User: A loop phenylalanine marks a site on the Arabidopsis thaliana F-box protein At1g48060. What does a nanobody need to bind there?

Target: MKPQEEEEKNENMARKRSKSSSSLSIPLDIATDIFLRLPAKSVVRFSCVAKHWSSITTAPYFTNSFETRPNLLFFFKEADRFFVVTVPKPNRRPNESVSHTSSQILDSYQTPYPKHSCFTIKTESVHGLICFQRGTKPIVWNPTMRKFKPLRKPDKSWESLTVFLGYDPLERTHKVVAMPCDKASDECRILTLGSADQESWRTVKTNYKHHPSRGNRKNNYGPCRCINGVLYYLAEIDRHRLIGKFAFLGHSNVKNSLPMWVLEGEKKGEWSTYNFLPLSHYDRRLEFHFKLIGITNDGELIYVPNTVFKTFEVIYIDPIRKTFSLVKYEGVADKGFRQRNGLGEDKPLRGIQYSPNHVETLLSL

Starting nanobody: DVQLVESGGGLVQPGGSLRLSCVASGFTFSSYSMGWVRQAPGKGLEWVSDISYSGDTAYADSVKGRFAISRDNAKNTLYLQMNRLKPEDTAVYYCAAEIEITWSDEYEFDYAGQGTQVTVSS

Computed backbone of the complex, before any changes:
């Protein structure tokens, strides 16, 4: 449903409720459900129109429940500016095995980027938040509310660490998990975001000594997912470096296949292997210009360009239906975008970070 | 095994021209975006120019209008025509595949050559 149509429908329902002082009125739970499906900018607009809409959209239940459809977030740094762009995931067309389409960006903005800040590693987007590291200091980011929140160092004695971001659906809170990454350890630090009285790290013992594995250039993220409150990541164990422990997209030099290892039930420790067609199956010219960055919540493989010249194109592959979709996103990387943002007309966009499965959240940091 | 071999560097007077070449082997050249980076004495790497796998070109502001990048996929060769050279263009020029920059402002490449020296002096 288009945002314009939803806004019009909601405005008509609001008018109907204000007229029904002694008869049937639109129930609060229906109005709340309608607002929960709107884009964040529409929710803010309706909050400005009527006081009872504002009371609904600012209530803790609403802000904790608000979530938009997943989309692709990408961002990059240029000089002292931080540029953020959100693009929609394409609609699936079941009858086509190969498609080339165009789409418009959903939103873009820029914000100051502190000088000498060097974000080396980021988490995936988890319930609308992303966590960066600046050395050993974690920084939480809400792209929707355009806010950064630096956190205290997890441990003053750690010289290097890896940060993960999780979401506990029972508590409805984000948790930041930090682990030392230069030596195997059986300790980690956990911080719960949104605790009114605390921004403190607690120590948690793990079942065995390990340290997280690092990603590589073709996969800019460390292999990590948060699924139903469980954090999955690859790790190294003292005896041997890397044994795939959880579901993640692997890459392999095996000809004409892209394996994925999936953990079948945490208690059994059994792995299943699924093989997917590589990007070269669909178009051999693209195989080295695009990198695999993850999987959508609908199970699609996402490939993004290493460098963005004049056009921004993203590839979505459904490995089950074996379909290929290339989407050209308009309103980014072109002359208009570059001029509006003070970017050089010809300079390729580089150092781009991508976060699939990003949802909008109104969570205040 | 992958190789990128640069040539065409040398000593030239200000205002002169040079044409750099880079011959690639060991990979599918036509599938890669290619470019040039340079390193002046005592300085870090500086991006010069790119040409994408589809032929789109881009130039650093300091060389725009003076340098022209091109590629010949049949010969697996990348070119950089350098005109109206200035003393500030003195550097070792490296041919590279898939130029990327980290958020710590370090350049990374899938492949890079050994470089060719360009010296512009009177």

Advisor: Structures and binding changes here all come from computation, not laboratory measurement. The starting nanobody, numbered sequentially rather than by an antibody scheme, has no reliably predicted placement on the target. Each design modifies the incumbent, the best so far.

User: Is the p.Asp105Asn design a tighter or a looser binder than the start?

Advisor: Looser, by prediction. The replacement removes a negative charge while keeping the size, but neither version docks convincingly, so contacts cannot explain the drop. The start remains the incumbent.

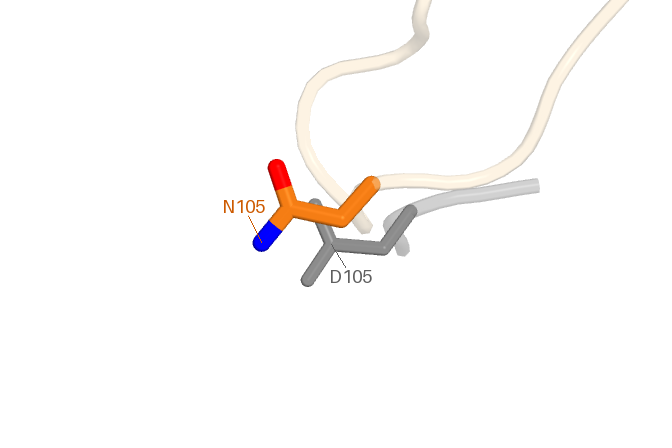
The p.Asp105Asn replacement, with the old binder overlaid on the new pose, shows the old side chain gray and the new orange, with no target residue (blue in other close-ups) near enough to draw. In every panel, a dashed line is a polar contact in that particular model; a bond that most other predictions lack is treated as absent in the text.

User: If the binder carried p.Ala58Gly, p.Asp105Gly and p.Glu106Tyr, would binding get stronger?

Advisor: No, it is predicted to weaken, and the set is dropped. Acidic groups go and flexible glycines arrive, but the placement is still too uncertain to suggest a cause.

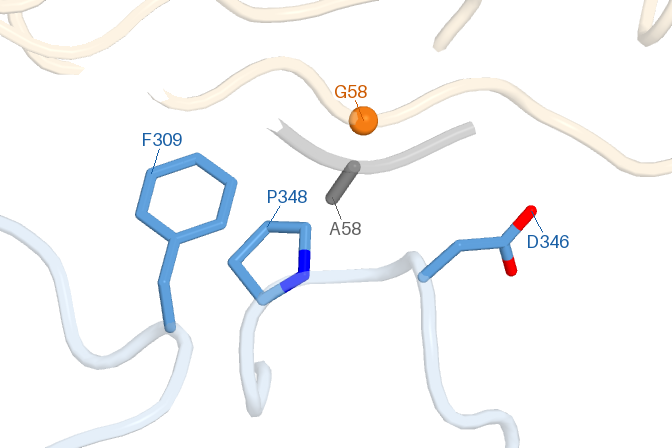
The p.Ala58Gly replacement is shown with target Phe309, Asp346 and Pro348.

User: Does binding survive p.Glu98Gln, p.Ser104Glu and p.Glu108Thr intact?

Advisor: Yes, and predicted binding improves, making this the incumbent. A credible pose appears: binder Gln98 hydrogen-bonds to the backbone of target Phe288, binder Glu104 rests against target Thr120, and binder Thr108 has no consistent partner. Glutamine can donate a hydrogen bond where charged glutamate cannot, which may help, but no replacement is isolated.

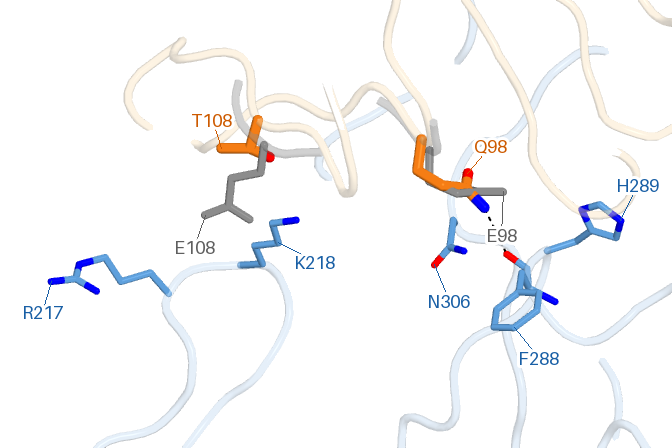
The p.Glu98Gln and p.Glu108Thr replacements appear with target Arg217, Lys218, Phe288, His289 and Asn306.

User: Relative to the incumbent, is p.Ala58Gly alone tighter or looser?

Advisor: Neither; computed affinity is about the same, so alanine stays. Its methyl group lies against target Phe309, Asp346 and Pro348, which glycine only grazes. Binder Asp56 gains contact with target Phe309 and Lys310, while binder Ile99 lets go of target Arg350, so gains and losses may cancel.

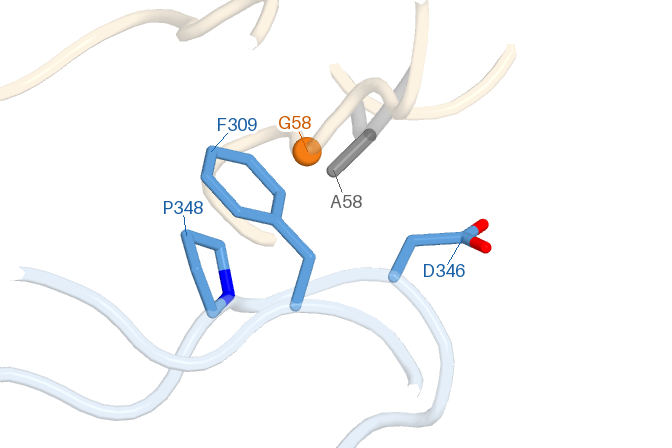
Target Phe309, Asp346 and Pro348 are drawn around p.Ala58Gly.

User: Would p.Gln98His strengthen binding?

Advisor: No, modelled binding stays about level, and the incumbent stands. Glutamine's hydrogen bond to target Phe288 gives way to histidine contact with target Asn306. Elsewhere, binder Thr28 meets target Phe288 as binder Tyr32 leaves it, suggesting a rearrangement without net benefit.

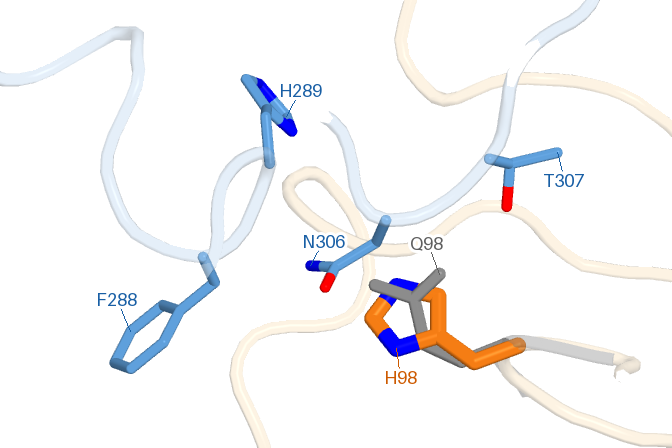
The p.Gln98His replacement appears with target Phe288, His289, Asn306 and Thr307.

User: Does binding hold up under p.Ser33Asn and p.Glu104Asp?

Advisor: Yes, it is predicted to be essentially unchanged, and neither is kept. Binder position 33 touches target Phe309 with either side chain. The shorter binder Asp104 only brushes target Cys118 and Thr120, so glutamate's closer fit against Thr120 may matter little, or be offset by binder Tyr53 reaching target Phe290.

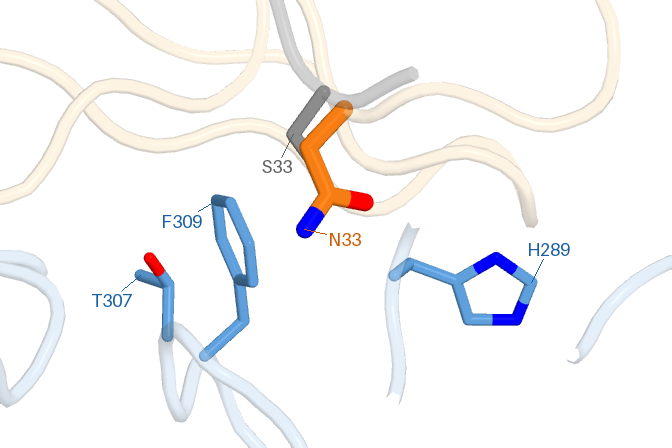
The p.Ser33Asn replacement is shown with target His289, Thr307 and Phe309.

User: Is a design with p.Ser54Arg, p.Ala58Gly and p.Tyr107Trp tighter or looser?

Advisor: Tighter in the prediction, and it becomes the incumbent. Binder Ser54 and Tyr107 have no lasting contacts, whereas the long, positive Arg54 forms a salt bridge with target Glu313, and the broad Trp107 ring lies against target Arg350. Binder Gly58 loosens its contacts as before, while neighbouring Tyr59 gains a backbone-to-backbone hydrogen bond with target Asp346. Since glycine alone is neutral, the larger residues are likelier contributors, though their shares are unknown.

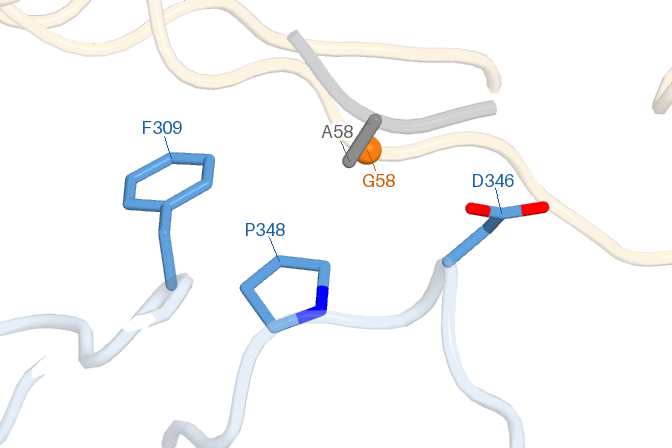
The p.Ala58Gly replacement appears beside target Phe309, Asp346 and Pro348.

User: If the binder carried p.Tyr53Thr and p.Asp56Phe, would it bind more strongly?

Advisor: No, predicted binding is far weaker, and both are discarded. In the incumbent, binder Tyr53 nestles against target Leu286 and His289, and binder Asp56 against target Phe309. The new design has no dependable pose. Losing the ring at 53 or putting a bulky hydrophobe at 56 could each be responsible.

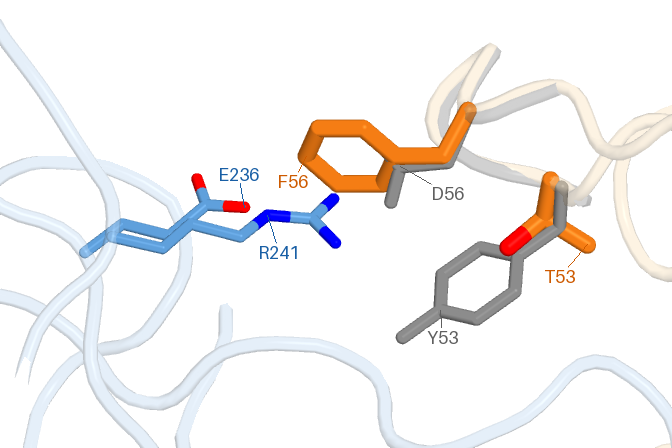
The p.Tyr53Thr and p.Asp56Phe replacements appear with target Glu236 and Arg241, the old binder overlaid on the new pose.

User: Does binding survive p.Thr108Gln?

Advisor: Yes, computed binding is intact but no better, so threonine stays. Neither polar side chain engages the target steadily, which probably explains the tolerance. Binder Trp103 meanwhile trades target Phe76 and Phe119 for Tyr113 and Gln353.

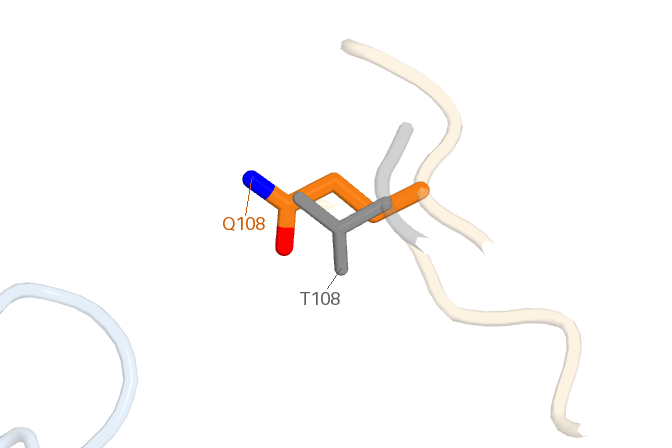
The p.Thr108Gln replacement is shown with no target residue close enough to draw.

User: Do p.Ser30Asp and p.Gln98His together make a tighter or a looser binder?

Advisor: A tighter one, as modelled, and this is the new incumbent. Binder Asp30 forms a salt bridge with target Arg284, where serine has no stable partner. Binder His98 keeps the hydrogen bond to the backbone of target Phe288 and also leans against that residue. Histidine alone is neutral in an earlier incumbent, which points toward the new charge pair, although the replacements may cooperate.

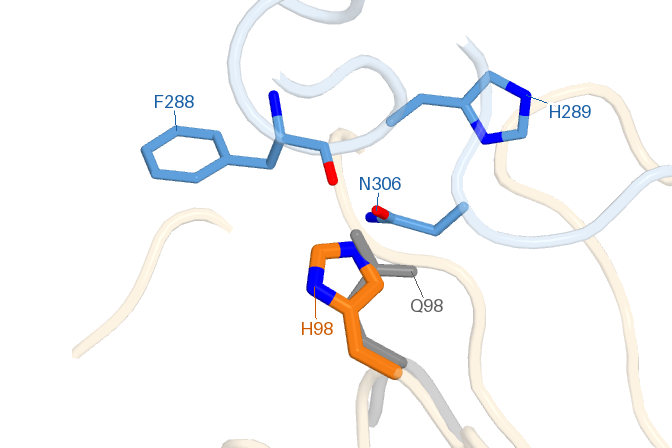
Target Phe288, His289 and Asn306 are drawn around p.Gln98His.

User: Would binding get stronger with p.Glu106Gln?

Advisor: No, it is expected to stay about the same, and glutamate is retained. Binder Glu106 only skims target Arg217, and glutamine makes no persistent contact, so this charge seems to contribute little.

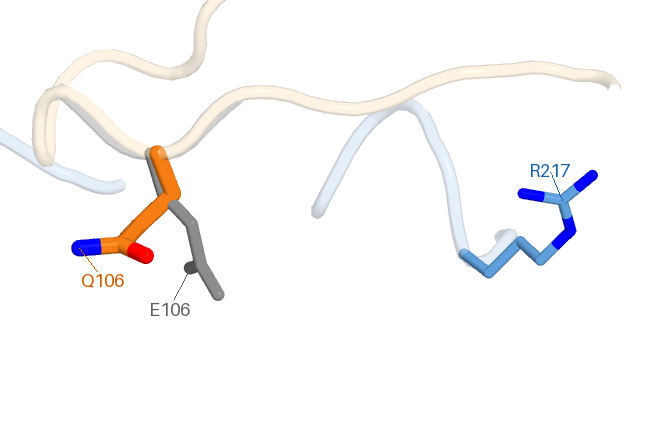
The p.Glu106Gln replacement appears with target Arg217.

User: Does binding come through p.Asp105Gly and p.Thr108Gln intact?

Advisor: Yes, predicted binding is about equal, so the incumbent stays. Binder Gly105 gives up aspartate's salt bridge with target Lys77, and binder Gln108 loses threonine's faint contact with target Lys218. Binder His98 also shifts from target Phe288 to Asn306. The bridge appears dispensable here, or its loss is compensated.

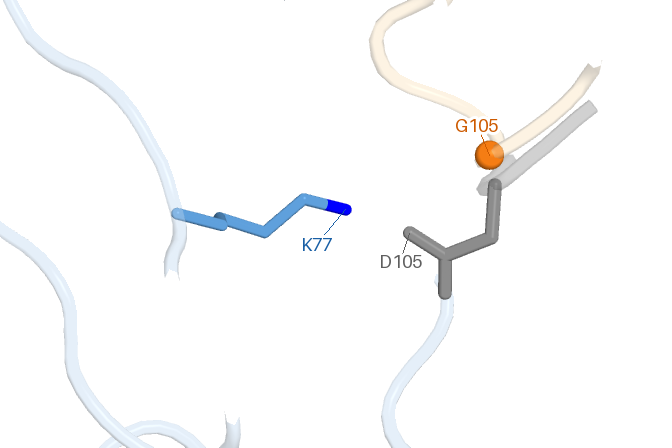
The p.Asp105Gly replacement is shown with target Lys77.

User: Relative to the incumbent, is a design with p.Asp30Ser, p.His98Gln and p.Asp105Gly tighter or looser?

Advisor: Slightly looser, by prediction, so it is set aside. The salt bridges to target Arg284 and Lys77 disappear, and binder Gln98 keeps the hydrogen bond to target Phe288 without histidine's additional packing. Because the previous design tolerates Gly105, undoing the pair at 30 and 98 is the likelier cause.

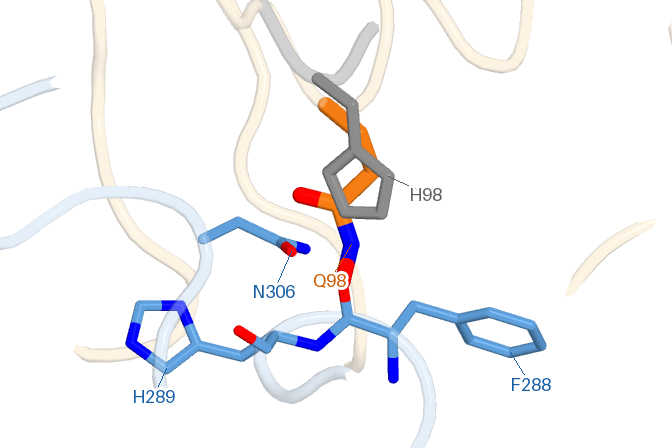
The p.His98Gln replacement appears with target Phe288, His289 and Asn306.

User: If the binder carried p.Asp50Phe, would binding strengthen?

Advisor: No, it is predicted to weaken greatly, and aspartate stays. Binder Asp50 sits against target Phe309 and forms a salt bridge with target Arg350; with phenylalanine, no reliable pose remains. The large, uncharged ring cannot make that bridge and may also crowd the interface.

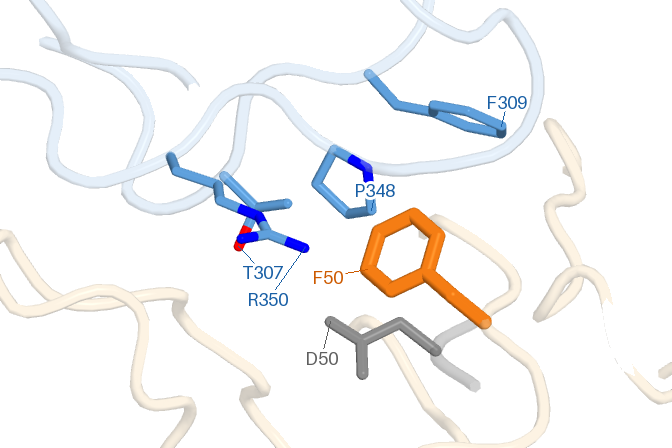
Target Thr307, Phe309, Pro348 and Arg350 are drawn around p.Asp50Phe.

User: Which design is best overall?

Advisor: The one carrying p.Ser30Asp, p.Ser54Arg, p.Ala58Gly, p.Glu98His, p.Ser104Glu, p.Tyr107Trp and p.Glu108Thr relative to the start. Its predicted binding is far better, with moderate confidence in the interface.

Final nanobody: DVQLVESGGGLVQPGGSLRLSCVASGFTFDSYSMGWVRQAPGKGLEWVSDISYRGDTGYADSVKGRFAISRDNAKNTLYLQMNRLKPEDTAVYYCAAHIEITWEDEWTFDYAGQGTQVTVSS

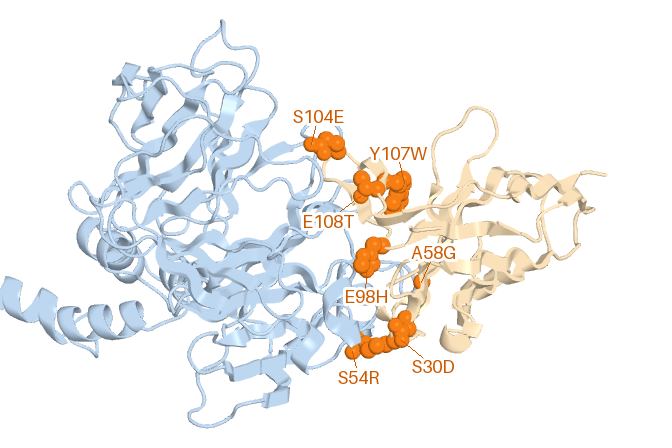
The whole final complex shows the target pale blue and the binder pale orange, with side chains that differ from the start as orange spheres.

User: What does this target want from a binder?

Advisor: The predictions favor complementary charges beside aromatic contacts. The clearest case is a small acid at binder position 50, facing target Arg350 and Phe309. They also favor an acid at 30 for target Arg284, a long basic side chain at 54 for target Glu313, a hydrogen-bond donor at 98 for the backbone of target Phe288, and a broad ring at 107 for target Arg350, although these gains all come from combined replacements.

Binder Trp103 lies among target Phe75, Phe76, Lys77 and Phe82, and binder Trp47 against target Lys347, Pro348 and Arg350. Large aromatics look suitable at both, though neither is varied. Binder positions 33, 58, 104, 106 and 108 tolerate the modest changes tried in the docked designs.

The predictions disfavor a bulky hydrophobe in place of binder Asp50, and likewise shrinking binder Tyr53 while enlarging Asp56. Near target Phe309, they favor keeping small polar side chains over adding another ring.